We started from an antibody Fv modelled against a phage protein from Bacillaceae. It sat with CDR-H3 against a target helix and the neighbouring strand, while CDR-L2 lay further along the same helix.

The target sequence was: MNEIFTDYGIAIHEKDGRYFYTTDSGWFVSRDVTFEITKAEAEKAQLNAQEAYIILMKYERLGKYKF

The starting design was: VH: QVQLLQSGAELVRPGSSVKISCKASGYTFTDYIMHWVKQRPGQGLEWIGQIIPENGETHYNGNFRDKATLTADKSSSTAYMHLSSLTSEDSAVYFCARQSQLMSLFLYWGQGTLVTVSA VL: DIQMTQSPASLSVSVGETVTITCRASENINNQLIWYQQKQGKSPQLLVYAASILYDGVPSRFSGSGSGTQYSLKINSLQSEDFGSYYCQHPSKGTTTFGAGTKLEIK

Residues are numbered sequentially along each chain, and the binder's carry the prefix VH or VL. At the centre, VH L102 nestled among target V33, F35, L56, Y59, E60 and Y65, with VH M103 beside it. VH I33 and VH I52 met target W27, VL Y49 and VL I53 rested against target Y53, and VL D56 formed a salt bridge with target R61. Every structure and binding outcome here was predicted, and none was checked by experiment.

The first trial was VH S100N/S104Y. VH S100 had touched target E60, and VH S104 had hydrogen-bonded to the backbone of target G26. From what the model said, the pair likely diminished binding, so the starting design remained the incumbent, our best so far. The asparagine still met target E60 and the tyrosine bonded to target D24 instead, while VH D31 left target K66. Extra bulk may have unsettled the loop, though either mutation could have been responsible.

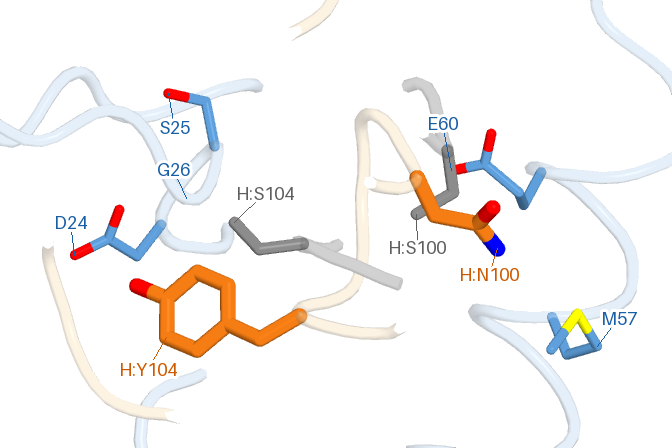
VH S100N/S104Y near target D24, G26 and E60, with old side chains in gray, new ones in orange and target residues in blue. The close-ups each come from a single predicted structure, whose polar contacts are dashed; the text counts only contacts that most of the models share.

Next came VH R98P/L102D. The arginine had only grazed target E60, whereas the leucine had filled the central hydrophobic patch. With these applied, binding was expected to weaken sharply. No reliable pose emerged, so there were no new contacts to read. Burying a carboxylate is costly, and proline could have distorted the base of the loop.

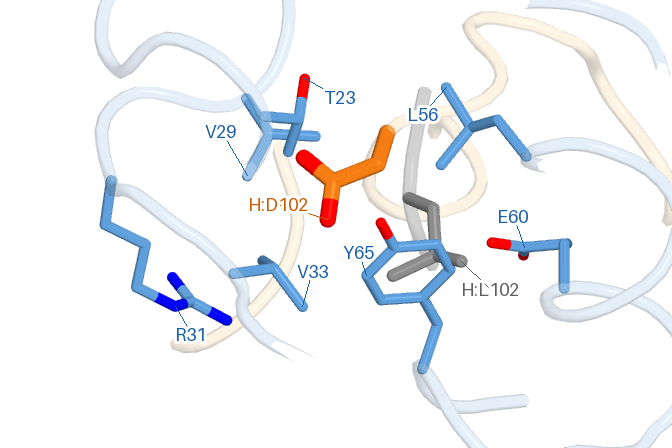
VH L102D with target V33, L56, E60 and Y65.

In VL S52A/K93R, the serine had made no lasting contact and the lysine had leaned on target S30. The predicted effect on binding was neutral, and the incumbent stayed. The alanine found no partner, and the arginine merely brushed target W27, F28 and S30, suggesting that neither side chain bore much load.

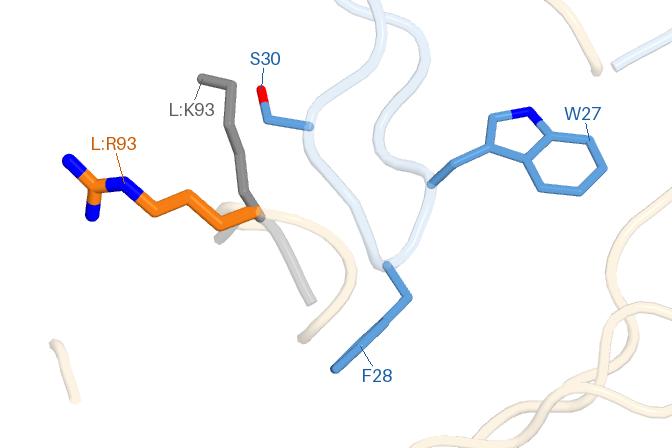
VL K93R near target W27, F28 and S30, with the old binder laid onto the new pose.

VH S100Y then changed only the serine beside target E60. According to the model, it likely reduced binding. The tyrosine reached target M57 as well, but the pose shifted. Although VH D31 gained a salt bridge to target K66, VH Q101 and VH L102 stopped packing against target Y65, and VH H59 left target F28. The position seemed to have little room for a larger residue.

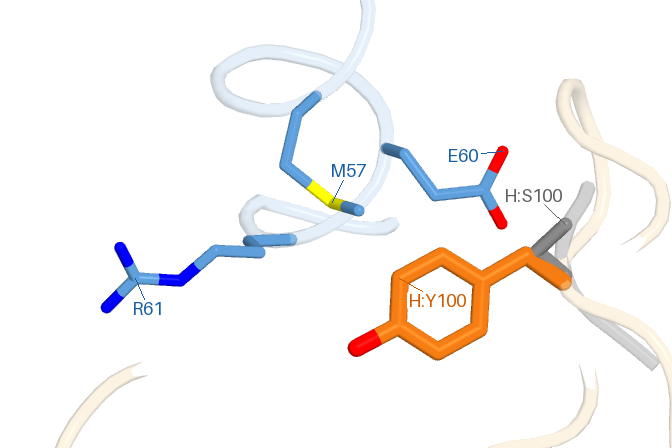
VH S100Y beside target M57, E60 and R61.

The following trial paired VH I52V with VL Y49M. The isoleucine had touched target W27; the tyrosine had covered target Y53 and M57 and bonded to the former's backbone. With both in place, binding was expected to stay about the same, and neither was kept. The valine retained target W27, the methionine retained only target M57, and VH M103 moved from target M57 to Y53. Local repacking may have offset the missing hydrogen bond.

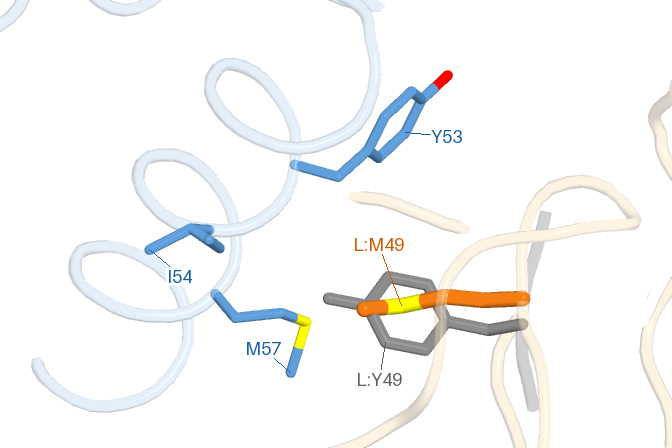
VL Y49M against target Y53, I54 and M57.

VL K93T returned to the lysine on target S30. Its computed effect was neutral, leaving the incumbent in place. The threonine settled against target F28 and V29 instead, so a positive charge appeared dispensable here.

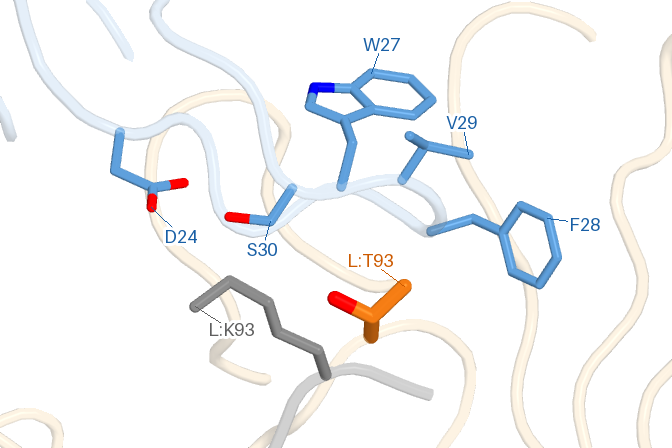
VL K93T near target F28, V29 and S30.

Then came VH I33P/VL Q32P. The isoleucine had rested on target W27, and the glutamine had lacked a steady partner. From what the model said, the pair likely enhanced binding, and it became the incumbent. VH P33 now lay against target F67, VL P32 still made no steady contact, and VL I53 added target I54. Proline restricts the backbone, so the loops may have been held in a more suitable shape, but the trial could not apportion the credit.

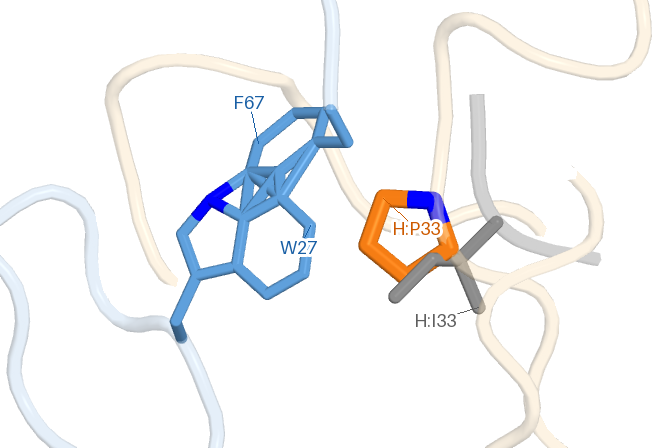
VH I33P with target W27 and F67.

On that background came VH M103L/S104K. The methionine had lain across target L56, M57 and E60, and the serine had touched target G26 and bonded to its backbone. With these applied, binding was expected to strengthen, and both were carried forward. The leucine kept the same partners and added a hydrogen bond from its backbone to target E60. The lysine preserved the serine's bond while stretching along target S25, G26 and W27, and VH L107 reached target M57. Together they probably fitted CDR-H3 more snugly between the target's helix and loop.

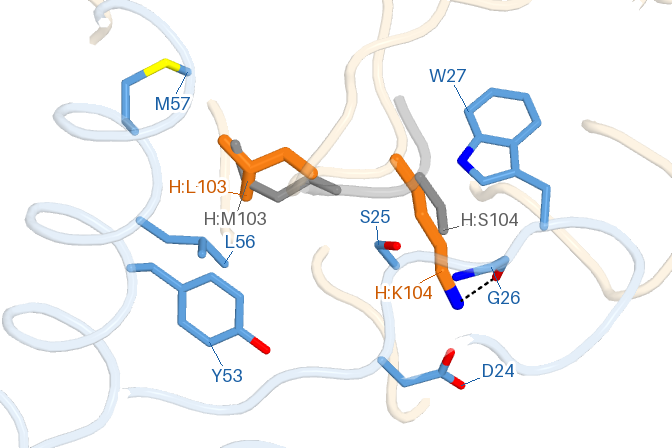
VH M103L/S104K among target S25, G26, W27, L56 and M57.

VH L102R replaced the central leucine, which had sat in the hydrophobic patch with its backbone bonded to target E60. The predicted effect was strongly unfavorable. The arginine touched target T23, V33 and L56 but gave up target F35, Y59, Y65 and E60, and both VH L103 and VH K104 lost some packing. As a lone mutation, it gave good reason to infer that this patch tolerated charge poorly.

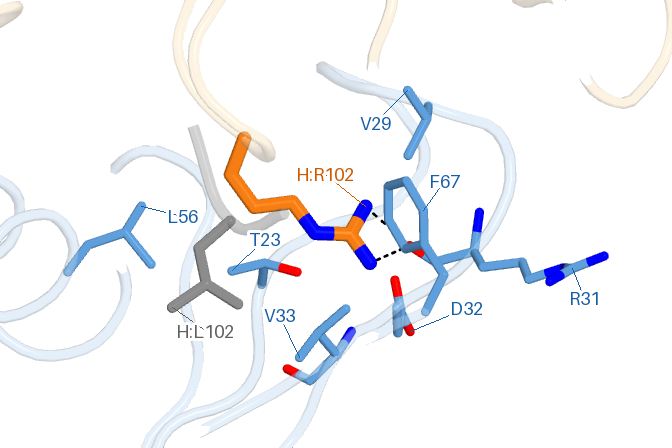
VH L102R with target T23, V33 and L56.

In VH L105M/VL Y55M, the leucine had only skimmed target W27 and M57, while the tyrosine had pressed on target M57. By the model's account, the pair likely made no real difference to binding, and it was dropped. VH M105 now rested on target M57, whereas VL M55 hardly reached it. A gain and a loss may have cancelled.

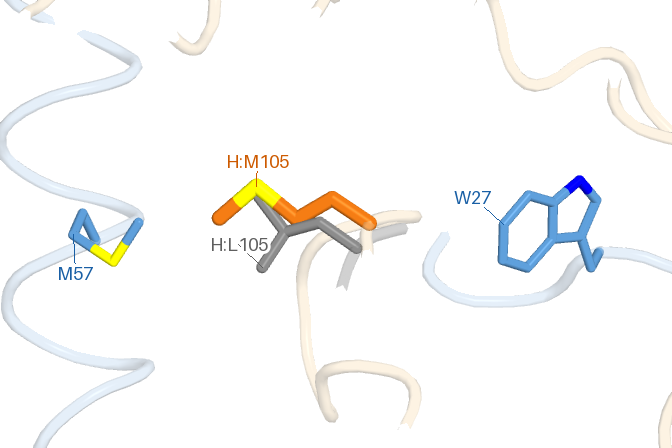
VH L105M near target W27 and M57.

VH H59I/VL I53F changed a histidine on target F28 and an isoleucine spanning target Q50, Y53 and I54. With both applied, binding was expected to weaken. VH I59 kept target F28, but VL F53 missed target Y53. Further away, VH K104 lost its bond to target G26, and VH F106 and VH L107 came off target W27 and M57, respectively. The rigid ring may have suited the helix less well than a branched chain, although it was not tested alone.

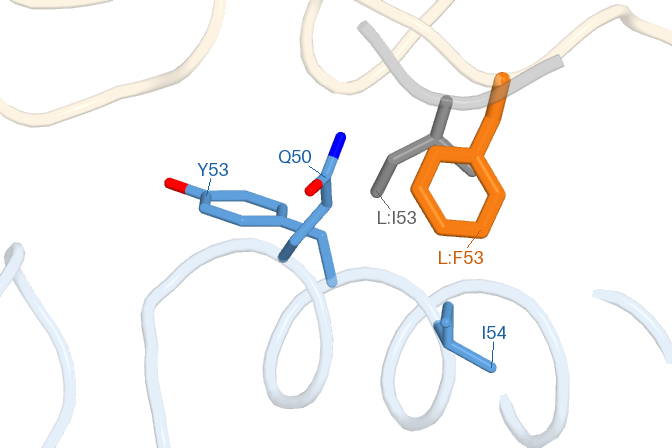
VL I53F against target Q50, Y53 and I54.

Next was VH L102M/VL G94H. The leucine had occupied the central patch, and the glycine had shared a backbone-to-backbone hydrogen bond with target W27. The computed effect on binding was unfavorable. The methionine kept the leucine's partners except target V33, but the histidine made no stable contact, and VH W47, VH Q50 and VH H59 all lost target F28. Glycine may have permitted a close approach that histidine obstructed, and a looser central fit could also have contributed.

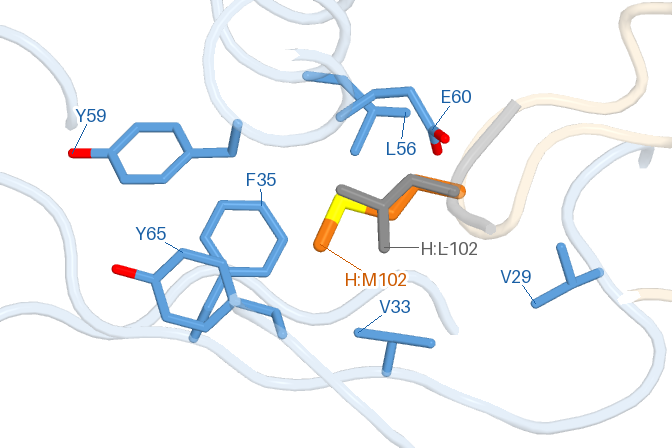
VH L102M among target V33, F35, L56, Y59 and Y65.

VL P32I/I53T altered the proline, which by now lay on target Y53, and the isoleucine across target Q50, Y53 and I54. From what the model said, it likely diminished binding greatly. VL I32 still met target Y53, but the threonine held only target I54. VL S52 gained a hydrogen bond to target Q50, and VH K104 traded its bond to target G26 for a salt bridge with target D24. The new polar contacts apparently could not make up for reduced hydrophobic cover, a more flexible loop, or both.

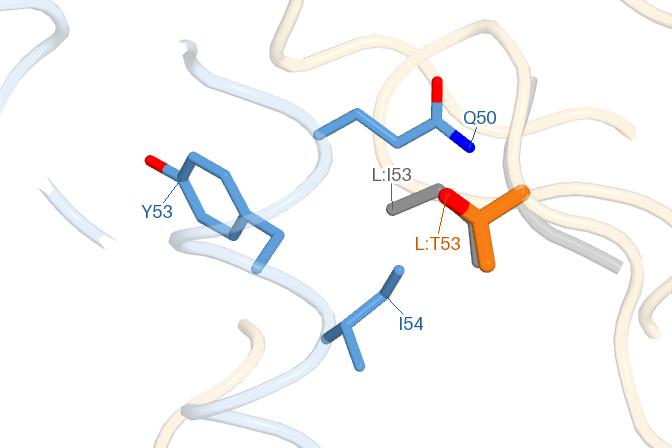
VL I53T beside target Q50, Y53 and I54.

VH L103K changed the leucine lying over target L56, M57 and E60. Once it was applied, binding was expected to fall steeply. The lysine touched target Y53 and L56, its backbone bonded to that of target S25, and the pose moved. Target W27 and F28 changed partners, losing VH H35, VH Q99 and VH W47. Since methionine and leucine had both sat comfortably here, charge on a hydrophobic surface was the likely problem.

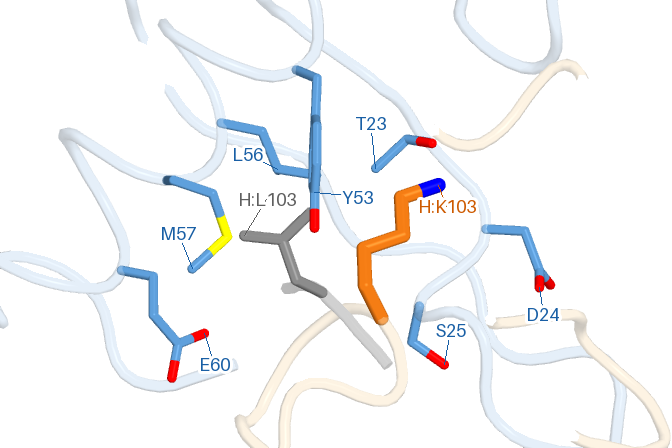
VH L103K with target S25, Y53, L56, M57 and E60.

VL I53T/G94I revisited the isoleucine on the target helix and the glycine bonded to target W27. The predicted effect was unfavorable. The threonine hydrogen-bonded to target Q50 in place of the old packing, and VL I94 touched target V29 without the backbone bond. VH W47 and VH Q50 again lost target F28. This fitted a preference for isoleucine at VL 53 and glycine at VL 94, without separating the two.

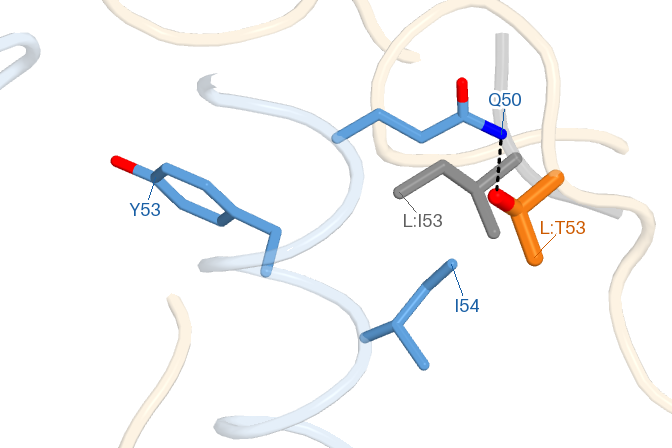
VL I53T with target Q50, Y53 and I54.

In VL P32V/Y55W, the proline had rested on target Y53 and the tyrosine on target M57. The model indicated that the pair likely reduced binding. The valine scarcely reached target Y53, while the tryptophan covered target M57 and R61. Meanwhile, VH L102 lost target F35, VH L103 stopped packing on target E60, and VH L107 left target M57. A bigger ring at the rim may have crowded the centre, though losing the proline could also have mattered.

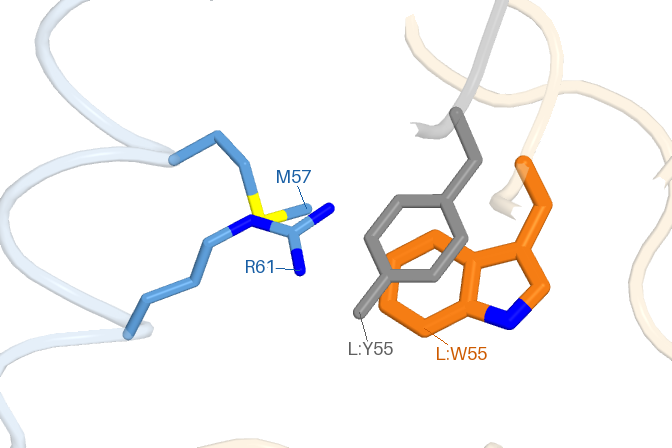
VL Y55W against target M57 and R61.

VL S92Y replaced a serine that had only brushed target W27. With it applied, binding was expected to strengthen, and this design became the incumbent. The new residue hydrogen-bonded to target W27 through its own backbone, and VH Q101 gained target G63. The ring itself made no evident target contact, so it may have helped indirectly by positioning CDR-L3.

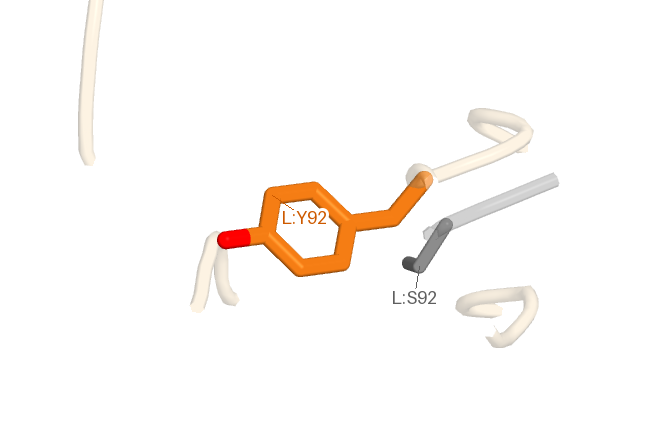
VL S92Y, with no target residue close enough to be drawn.

VH P33A/VL D56S changed the proline on target F67 and the aspartate paired with target R61. The computed effect was strongly unfavorable, and the incumbent stood. The alanine had no steady contact, and the serine only grazed target R61. VH D31 and VH I52 also lost target F67, and VH E54 stopped packing against target K66. Losing the salt bridge, releasing the target's tail, or both could explain the drop.

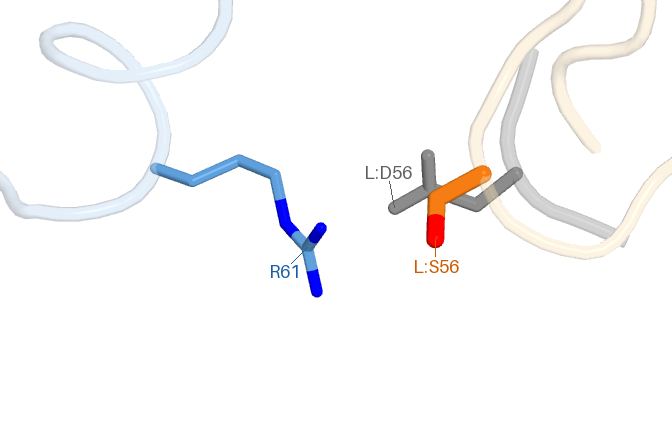
VL D56S beside target R61.

The best design overall therefore carried VH I33P/M103L/S104K and VL Q32P/S92Y. It was predicted to bind far better than the start, with a confidently modelled interface.

Its sequence was: VH: QVQLLQSGAELVRPGSSVKISCKASGYTFTDYPMHWVKQRPGQGLEWIGQIIPENGETHYNGNFRDKATLTADKSSSTAYMHLSSLTSEDSAVYFCARQSQLLKLFLYWGQGTLVTVSA VL: DIQMTQSPASLSVSVGETVTITCRASENINNPLIWYQQKQGKSPQLLVYAASILYDGVPSRFSGSGSGTQYSLKINSLQSEDFGSYYCQHPYKGTTTFGAGTKLEIK

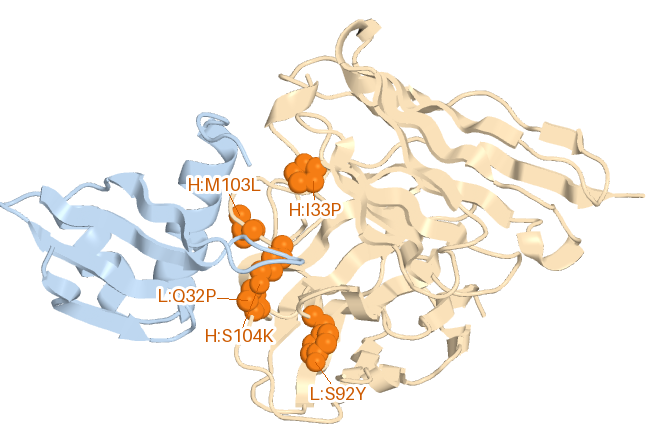
The whole final complex, with the target in pale blue, the binder in pale orange and side chains that differ from the start as orange spheres.

So what did this target want from a binder? Above all, the predictions favored a hydrophobic tip on CDR-H3: leucine at VH 102 in the patch around target V33, F35, L56, Y59 and Y65, and leucine at VH 103 over target L56 and M57. The acidic target E60 was met by backbone hydrogen bonds from VH Q101 and VH L102. On either side, the favored design kept a small serine at VH 100 and ran a lysine from VH 104 along target S25 to W27.

Around that centre, the predictions favored enclosing target W27 and F28 between the two chains, with tyrosine at VL 92 and glycine at VL 94 supplying backbone bonds. Proline at VL 32 and isoleucine at VL 53 covered target Y53, proline at VH 33 met target F67, and acidic VH E54 and VL D56 paired with target K66 and R61. Most of these preferences rested on paired mutations or on contacts alone, so they were less certain. VL 93 tolerated both arginine and threonine.

The predictions argued most clearly against charge at VH 102 or VH 103 and bulk at VH 100, and more tentatively against replacing the prolines, VL I53, VL D56 or VL G94. New contacts at the rim tended not to pay when the central packing loosened with them.